A two-helix minibinder for a DUF2017 protein

The surface this binder covers is a mix of short helices and loops, with exposed leucine, isoleucine, methionine and aromatic side chains bordered by acidic ones. It belongs to a DUF2017 domain-containing protein from Actinomycetes, and the binder is a 68-residue design with two helices joined by a loop.

Target sequence: MNGWTRKNGHVVAELSQQEAAVIRGLVGQIKDMLTARAEETPQDELAELTGIRTGPSTPPEDRVLGRLLPDFYRRDPDTGETDEEQPEAAGAMRSLYEPELLDTKTGVASVVLDTCPREGGRVVLSGEQADNWMAALNDVRLALGTALDVQDEMPEEPPEDDLRREHLGVYQWLTWVQDSLVDAVSS

Starting binder sequence: SSRRERFERIKEKAAELMKKLDIVLDFLRRNGNSSDEEFQYFKRLWDRADRKITEYIEQYRAEEAAAQ

Structure prediction before any mutation:
């Protein structure tokens, strides 16, 4: 692609079939991970009654998902509080905040999947859709960056080395795509 | 009956929800944020949950009384 350009209050780009497939594939994987997390705590009768959804009190075990869904509580520097109070509050805040964050990130991913052409071609985004693309690309880049931060020496399996190079190339390309989109929105 | 089982299940879950909200509100109050938008958000959730749960319990009890 030659980057994003501003046109008549929209931002526009042309994607090859392969470029569109990469974006759709990675955003789709993020959406699948978020959906699976949301399904760990199905809505129940109380949520229907009160309109208040709750999720798990513990962070995800998956490292990538843990980075997408960080701790939700804020704490001032040490005040002498006990560790028992801090874990319980963190769990309660996660349980109450996470469902909304999952909805937001899933919605952002859906906008990209709805506007990114399956076979490549022209993409035309409103200002709001461009914001959703920037948020989704940030989540994808965070996921790729997390995977790349695993700097273990390659084992006896050469295919991981090739996958790592491919992921780094995709990460760098998406960084350029993101920067181009930000520039176009600001123009 | 299944209606009574549902009522007891909802009461148990309601107690768990109110405890979570109390924990969050107490934490935010101790950290000096009781006038903050975050504290007010959870306070509104607490108020709504309390109201909806109370209305449900009152309705269930009225229906049980009428069935006798």
């Amino acid at each position: 692609m030659n980057g994003w350009t501003r046109k008549n209050g929209h931002v526009v780009a042309e994607l090859s079939q392969q470029e569109a497939a990469v974006i759709r594939g990675l955003v789709g994987q993020i959406k699948d991970m978020l959906t699976a997390r949301a399904e760990e705590t199905p809505q129940d009768e109380l949520a229907e009654l009160t309109g208040i959804r709750t999720g798990p009190s513990t962070p995800p075990e998956d490292r990538v998902l843990g980075r997408l869904l960080p701790d939700f509580y804020r704490r001032d520097p040490d005040t002498g509080e006990t560790d028992e109070e801090q874990p319980e509050a963190a769990g309660a805040m996660r349980s109450l905040y996470e469902p909304e964050l999952l909805d937001t990130k899933t919605g952002v991913a859906s906008v990209v999947l709805d506007t990114c052409p399956r076979e490549g071609g022209r993409v035309v985004l409103s200002g709001e859709q461009a914001d959703n693309w920037m948020a989704a690309l940030n989540d994808v880049r965070l996921a790729l960056g997390t995977a790349l931060d695993v700097q273990d020496e390659m084992p006896e399996e050469p295919p991981e080395d090739d996958l790592r190079r491919e992921h780094l190339g995709v990460y760098q390309w998406l960084t350029w795509v993101q920067d181009s989109l930000v520039d176009a929105v600001s123009s | 009956s299944s209606r009574r089982e549902r009522f007891e299940r909802i009461k148990e879950k309601a107690a768990e929800l109110m405890k979570k909200l109390d924990i969050v509100l107490d934490f935010l109050r101790r950290n000096g944020n009781s006038s903050d938008e975050e504290f007010q958000y959870f306070k509104r959730l607490w108020d709504r949950a309390d109201r909806k749960i109370t209305e449900y319990i009152e309705q269930y009890r009225a229906e049980e009384a009428a069935a006798q």

The beginning of the binder's first helix and the later part of its second meet the target between Asp44 and Ile52. Closer to its loop, the binder covers target Tyr73 and the helical stretch from Glu88 to Tyr97.

All structures here are modeled, so every effect on binding is a prediction rather than a measurement. In each round, a script makes replacements in the best design so far, called the parent.

Q: Lysine 52, in the binder's second helix, rests against target Leu49 and Thr50. What comes of changing lysine 52 to isoleucine?

A: The prediction is about the same, and the starting design remains the parent. Isoleucine touches the same residues, which suggests that this contact needs only the hydrocarbon part of lysine.

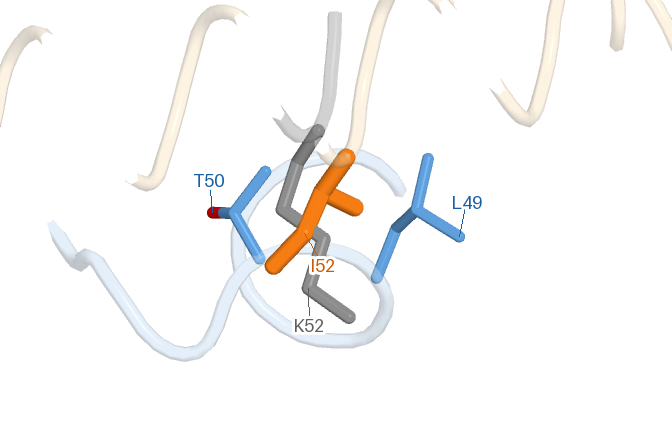
Lysine 52 to isoleucine, with the old side chain in gray, the new one in orange, and target Leu49 and Thr50 in blue. Throughout, dashed lines are the polar contacts of just the one model drawn; some don't hold up in repeat predictions, and the text doesn't count them.

Q: Next door, binder Ile53 contacts target Leu46 and Thr50. How does isoleucine 53 to tryptophan fare?

A: It ranks level with the parent and is not kept. The large ring finds no stable contact with the target, so the original contacts appear dispensable.

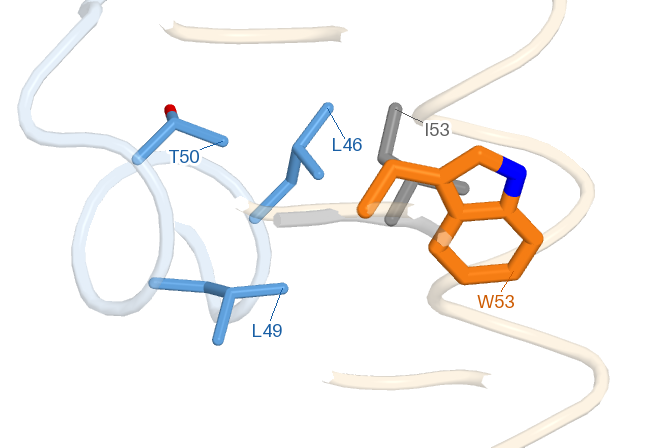
Isoleucine 53 to tryptophan, with target Leu46, Leu49 and Thr50.

Q: What about isoleucine 53 to leucine, at that same spot against target Leu46 and Thr50?

A: Again the predicted effect is neutral, and the parent stays. Leucine also fails to hold a contact, adding to the impression that little depends on this position.

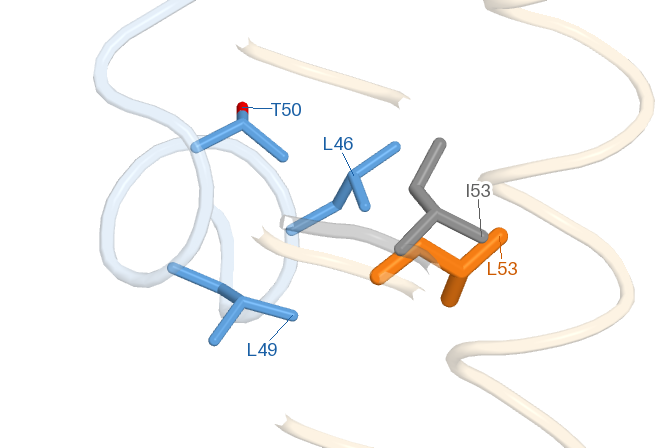
Isoleucine 53 to leucine, with target Leu46, Leu49 and Thr50.

Q: In the first helix, binder Lys20 lies against target Ala92 and Ser95 and hydrogen bonds to the serine. What does lysine 20 to alanine do?

A: It is expected neither to help nor to hurt, so lysine stays. Alanine only grazes the target and cannot make the side-chain hydrogen bond. Binder Leu17 and Ala49 now reach target Thr50, which may offset the loss.

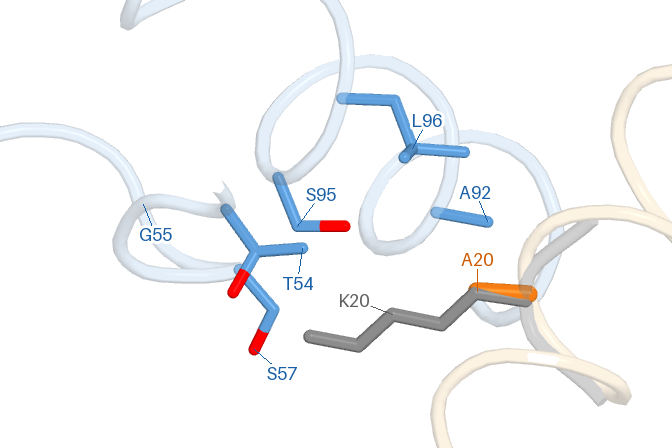
Lysine 20 to alanine, with target residues including Ala92, Ser95 and Leu96.

Q: Binder Leu21 touches target Leu96, while Glu38 in the second helix hydrogen bonds to target Tyr97. What follows from leucine 21 to aspartate together with glutamate 38 to glycine?

A: The pair comes out even in the prediction and is set aside. Asp21 still meets Leu96, while Gly38 gives up the hydrogen bond. Binder Phe42 gains contact with target Phe72 and Met93, possibly compensating.

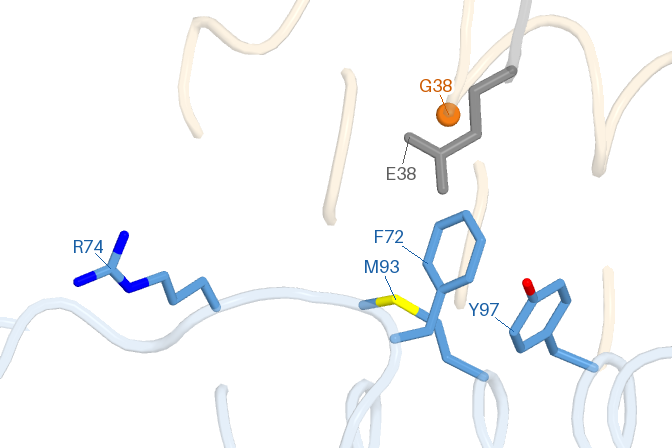
Glutamate 38 to glycine, with target Phe72, Arg74, Met93 and Tyr97.

Q: Asn33, in the binder's loop, has no consistent partner on the target. What is the effect of asparagine 33 to arginine?

A: Predicted binding hardly moves, and the parent is unchanged. The arginine forms a salt bridge with target Glu81 and a hydrogen bond to the backbone of target Arg74. It also sits near that residue's positive charge, so attraction and repulsion may cancel.

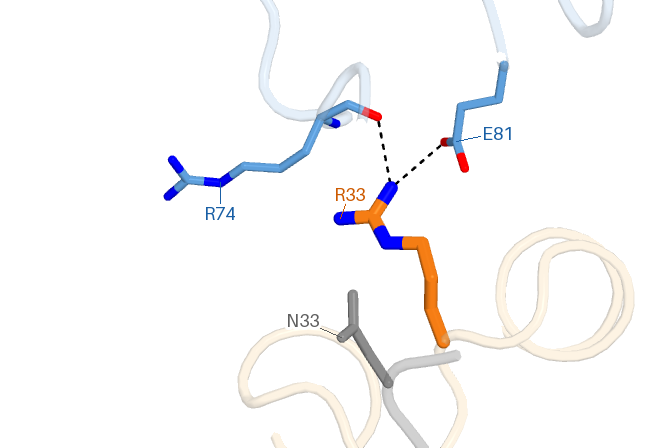
Asparagine 33 to arginine, with target Arg74 and Glu81.

Q: Binder Phe27, in the first helix, sits against target Tyr73, Ala89 and Met93, and loop residue Asn31 brushes target Arg75 and Glu81. How do phenylalanine 27 to leucine and asparagine 31 to lysine do together?

A: They rank alongside the parent and are dropped. Leu27 only skims target Gln86 and Ala89, and Lys31 scarcely reaches target Pro77. The contacts do not explain why losing the aromatic ring costs so little.

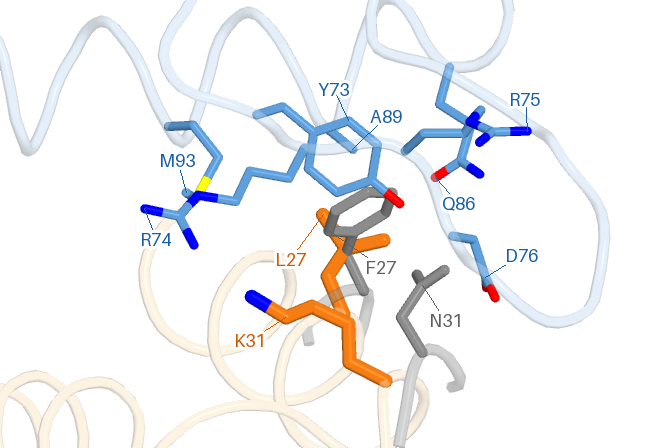
Phenylalanine 27 to leucine and asparagine 31 to lysine, with target residues including Tyr73, Arg75, Gln86, Ala89 and Met93.

Q: Leu17, in the binder's first helix, contacts target Leu46 and Ile52, and Tyr41, in its second, lightly touches target Glu100. What happens with leucine 17 to phenylalanine plus tyrosine 41 to leucine?

A: This design is a poorer predicted binder and is discarded. Phe17 extends its reach to target Thr54 and Leu96, and Leu41 meets target Tyr97. Binder Arg48 loses its hydrogen bonds to the backbone of target Thr50 and Gly51, but that also happens in the neutral round with Asp21 and Gly38. Crowding at 17 or the missing tyrosine at 41 could be responsible, and this round cannot separate them.

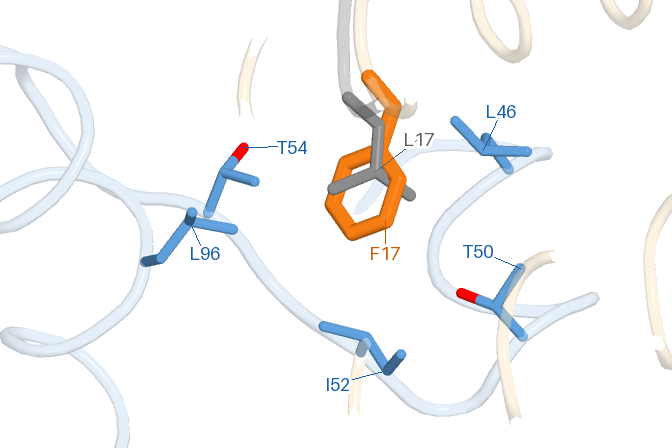
Leucine 17 to phenylalanine, with target Leu46, Thr50, Ile52, Thr54 and Leu96.

Q: Back at binder Leu21, which leans on target Leu96, what does leucine 21 to tryptophan bring?

A: The predicted effect is negative, so leucine stays. Tryptophan touches both Leu96 and target Ile52, while binder Leu45 loses Ile52 and Arg48 again loses its backbone hydrogen bonds. Since the smaller aspartate is tolerated here in a paired replacement, the likely problem is bulk that displaces the second helix.

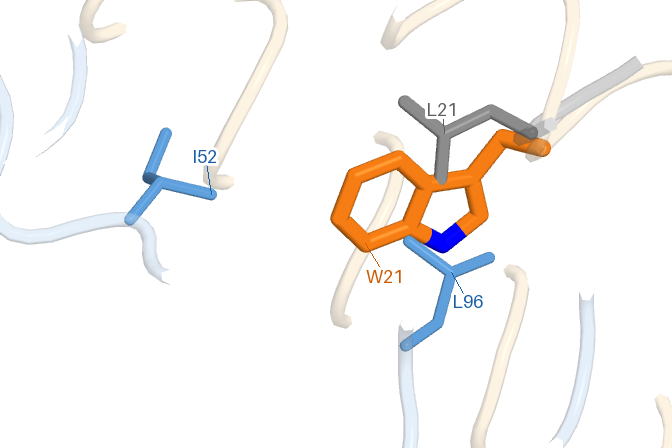
Leucine 21 to tryptophan, with target Ile52 and Leu96.

Q: On the first helix, binder Lys19 just reaches target Glu88, and Arg30 forms a salt bridge with target Glu85. What results from lysine 19 to tyrosine with arginine 30 to glycine?

A: The prediction shows no real change, and neither is kept. Tyr19 lies along Glu88 and hydrogen bonds to it, while Gly30 leaves the salt bridge behind. These effects may balance, or both may be minor.

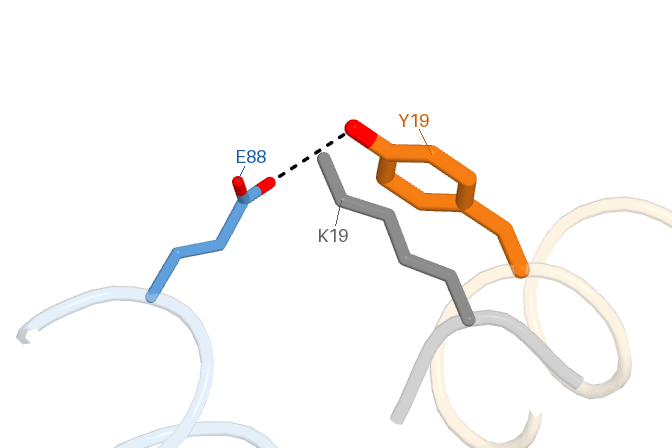
Lysine 19 to tyrosine, with target Glu88.

Q: Binder Ile23, in the first helix, meets target Glu88, Ala89 and Ala92. How does isoleucine 23 to valine compare?

A: It roughly ties with the parent, which stays. One carbon smaller, valine keeps Glu88 and Ala89 but lets go of Ala92, a contact that seems to matter little.

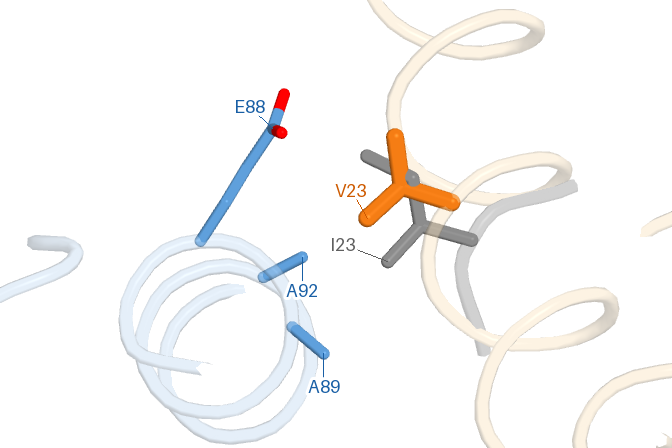
Isoleucine 23 to valine, with target Glu88, Ala89 and Ala92.

Q: Binder Arg30 pairs with target Glu85, and Ala49 in the second helix grazes target Thr50 and Ile52. What about arginine 30 to methionine with alanine 49 to asparagine?

A: The predicted effect is negligible, and the pair is not adopted. Met30 has no lasting contact, and Asn49 touches the target only lightly. Both rounds that remove the Glu85 salt bridge are neutral, so it is probably optional.

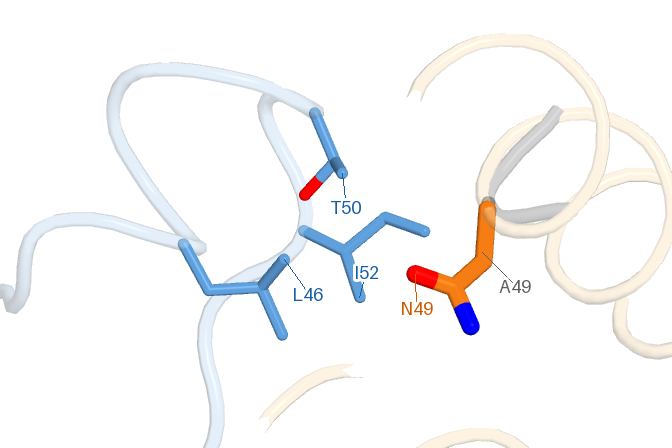
Alanine 49 to asparagine, with target Leu46, Thr50 and Ile52.

Q: Val24, in the binder's first helix, presses against target Ala92 and Met93. What does valine 24 to serine do?

A: It comes out ahead in the prediction and becomes the new parent. Serine itself only brushes target Ala92, Met93 and Leu96. Elsewhere, binder Lys20 gains Leu96, and Tyr41 meets target Phe72 and hydrogen bonds to Glu100, while some contacts lapse, including binder Phe42 with target Tyr97. Removing a branched side chain may let the helices settle more comfortably on the target. The Glu100 bond is unlikely to be the whole reason, since it also appears in neutral rounds.

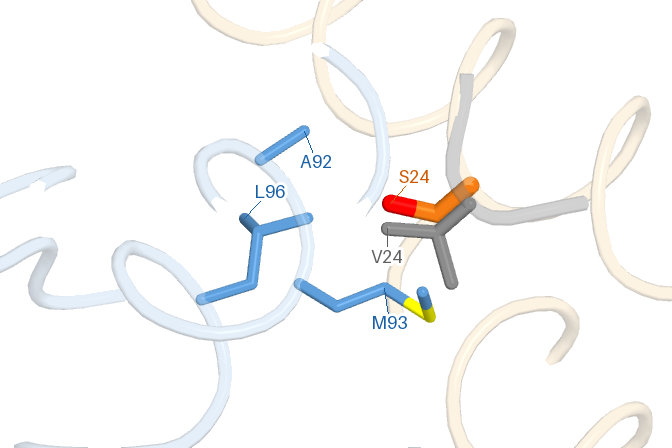
Valine 24 to serine, with target Ala92, Met93 and Leu96.

Q: With Ser24 in place, binder Lys52 contacts only target Thr50. What comes of lysine 52 to aspartate?

A: The ranking is essentially unchanged, and lysine is retained. Aspartate keeps the Thr50 contact. Positive, nonpolar and negative side chains all fare alike here, so charge seems unimportant.

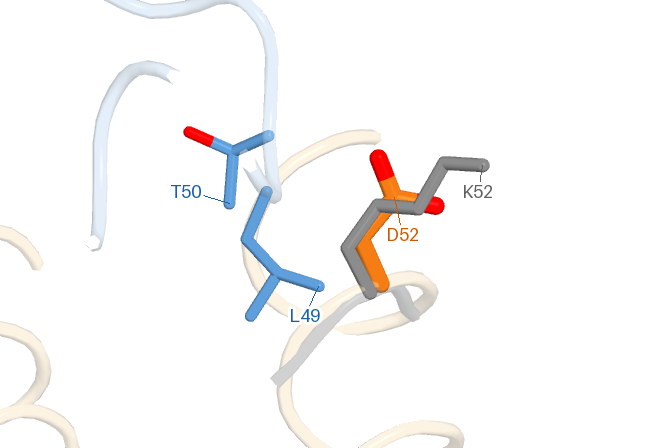
Lysine 52 to aspartate, with target Leu49 and Thr50.

Q: In this parent, Lys13 on the binder's first helix lies against target Asp44 and Leu46, and loop residue Asn31 skims target Tyr73, Thr82 and Asp83. How do lysine 13 to leucine and asparagine 31 to glutamate fare?

A: Together they are expected to help, and both join Ser24 in the parent. Leu13 keeps the same partners, and binder Ile10 and Ala14 now also close around Leu46. Glu31 contacts and hydrogen bonds to Tyr73 and forms a salt bridge with target Arg75, despite the nearby negative charge of target Glu81. Better burial of Leu46 and a firmer anchor for the loop are both plausible reasons, but neither replacement is tested alone.

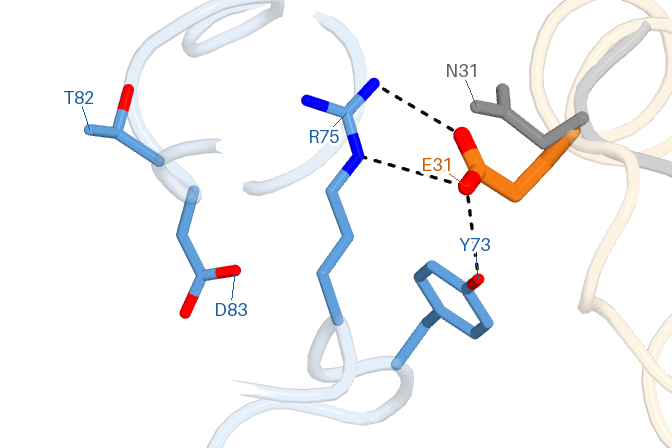
Asparagine 31 to glutamate, with target Tyr73, Arg75, Thr82 and Asp83.

Q: Binder Lys20 now touches target Ala92, Ser95 and Leu96, and Leu28, further along the first helix, rests on target Tyr73 and Met93. What happens with lysine 20 to arginine and leucine 28 to glutamine?

A: The design ranks lower, and the parent stands. Arg20 preserves lysine's contacts, including the Ser95 hydrogen bond. Gln28 has only glancing contact with target Phe72 and Met93, and binder Glu31 loses its hold on Tyr73. A polar amide may suit this hydrophobic patch poorly, though a cost from the arginine cannot be excluded.

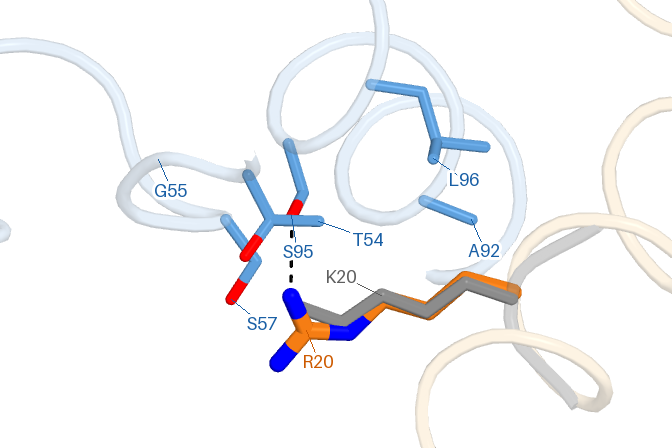
Lysine 20 to arginine, with target residues including Ala92, Ser95 and Leu96.

The best design overall carries lysine 13 to leucine, valine 24 to serine and asparagine 31 to glutamate. It is a far better predicted binder than the start, and its interface is modeled with confidence.

Final binder sequence: SSRRERFERIKELAAELMKKLDISLDFLRREGNSSDEEFQYFKRLWDRADRKITEYIEQYRAEEAAAQ

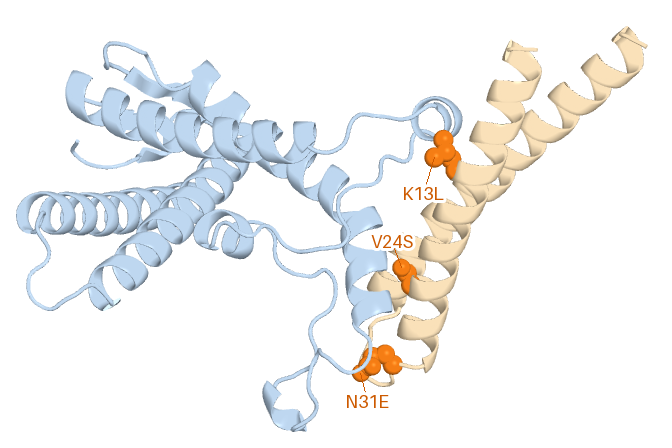
The final complex, with the target in pale blue, the binder in pale orange, and the side chains that differ from the start as orange spheres.

Against this target, the predictions favor nonpolar cover for two patches. Binder Ile10, Leu13, Ala14, Leu17 and Leu45 cover target Leu46 and Ile52, while binder Leu21, Leu28, Tyr41 and Phe42 cover the patch formed by target Phe72, Tyr73, Met93 and Leu96. Small, polar serine is preferred to valine at binder position 24. Around these patches, the favored design matches charges, with binder Arg6 and Arg9 facing target Glu45 and binder Glu31 engaging target Arg75 and Tyr73.

Binder positions 30, 52 and 53 appear tolerant. The predictions argue against tryptophan's bulk at 21 and, less certainly because they come from paired replacements, against phenylalanine at 17 with leucine at 41, and glutamine at 28 with arginine at 20.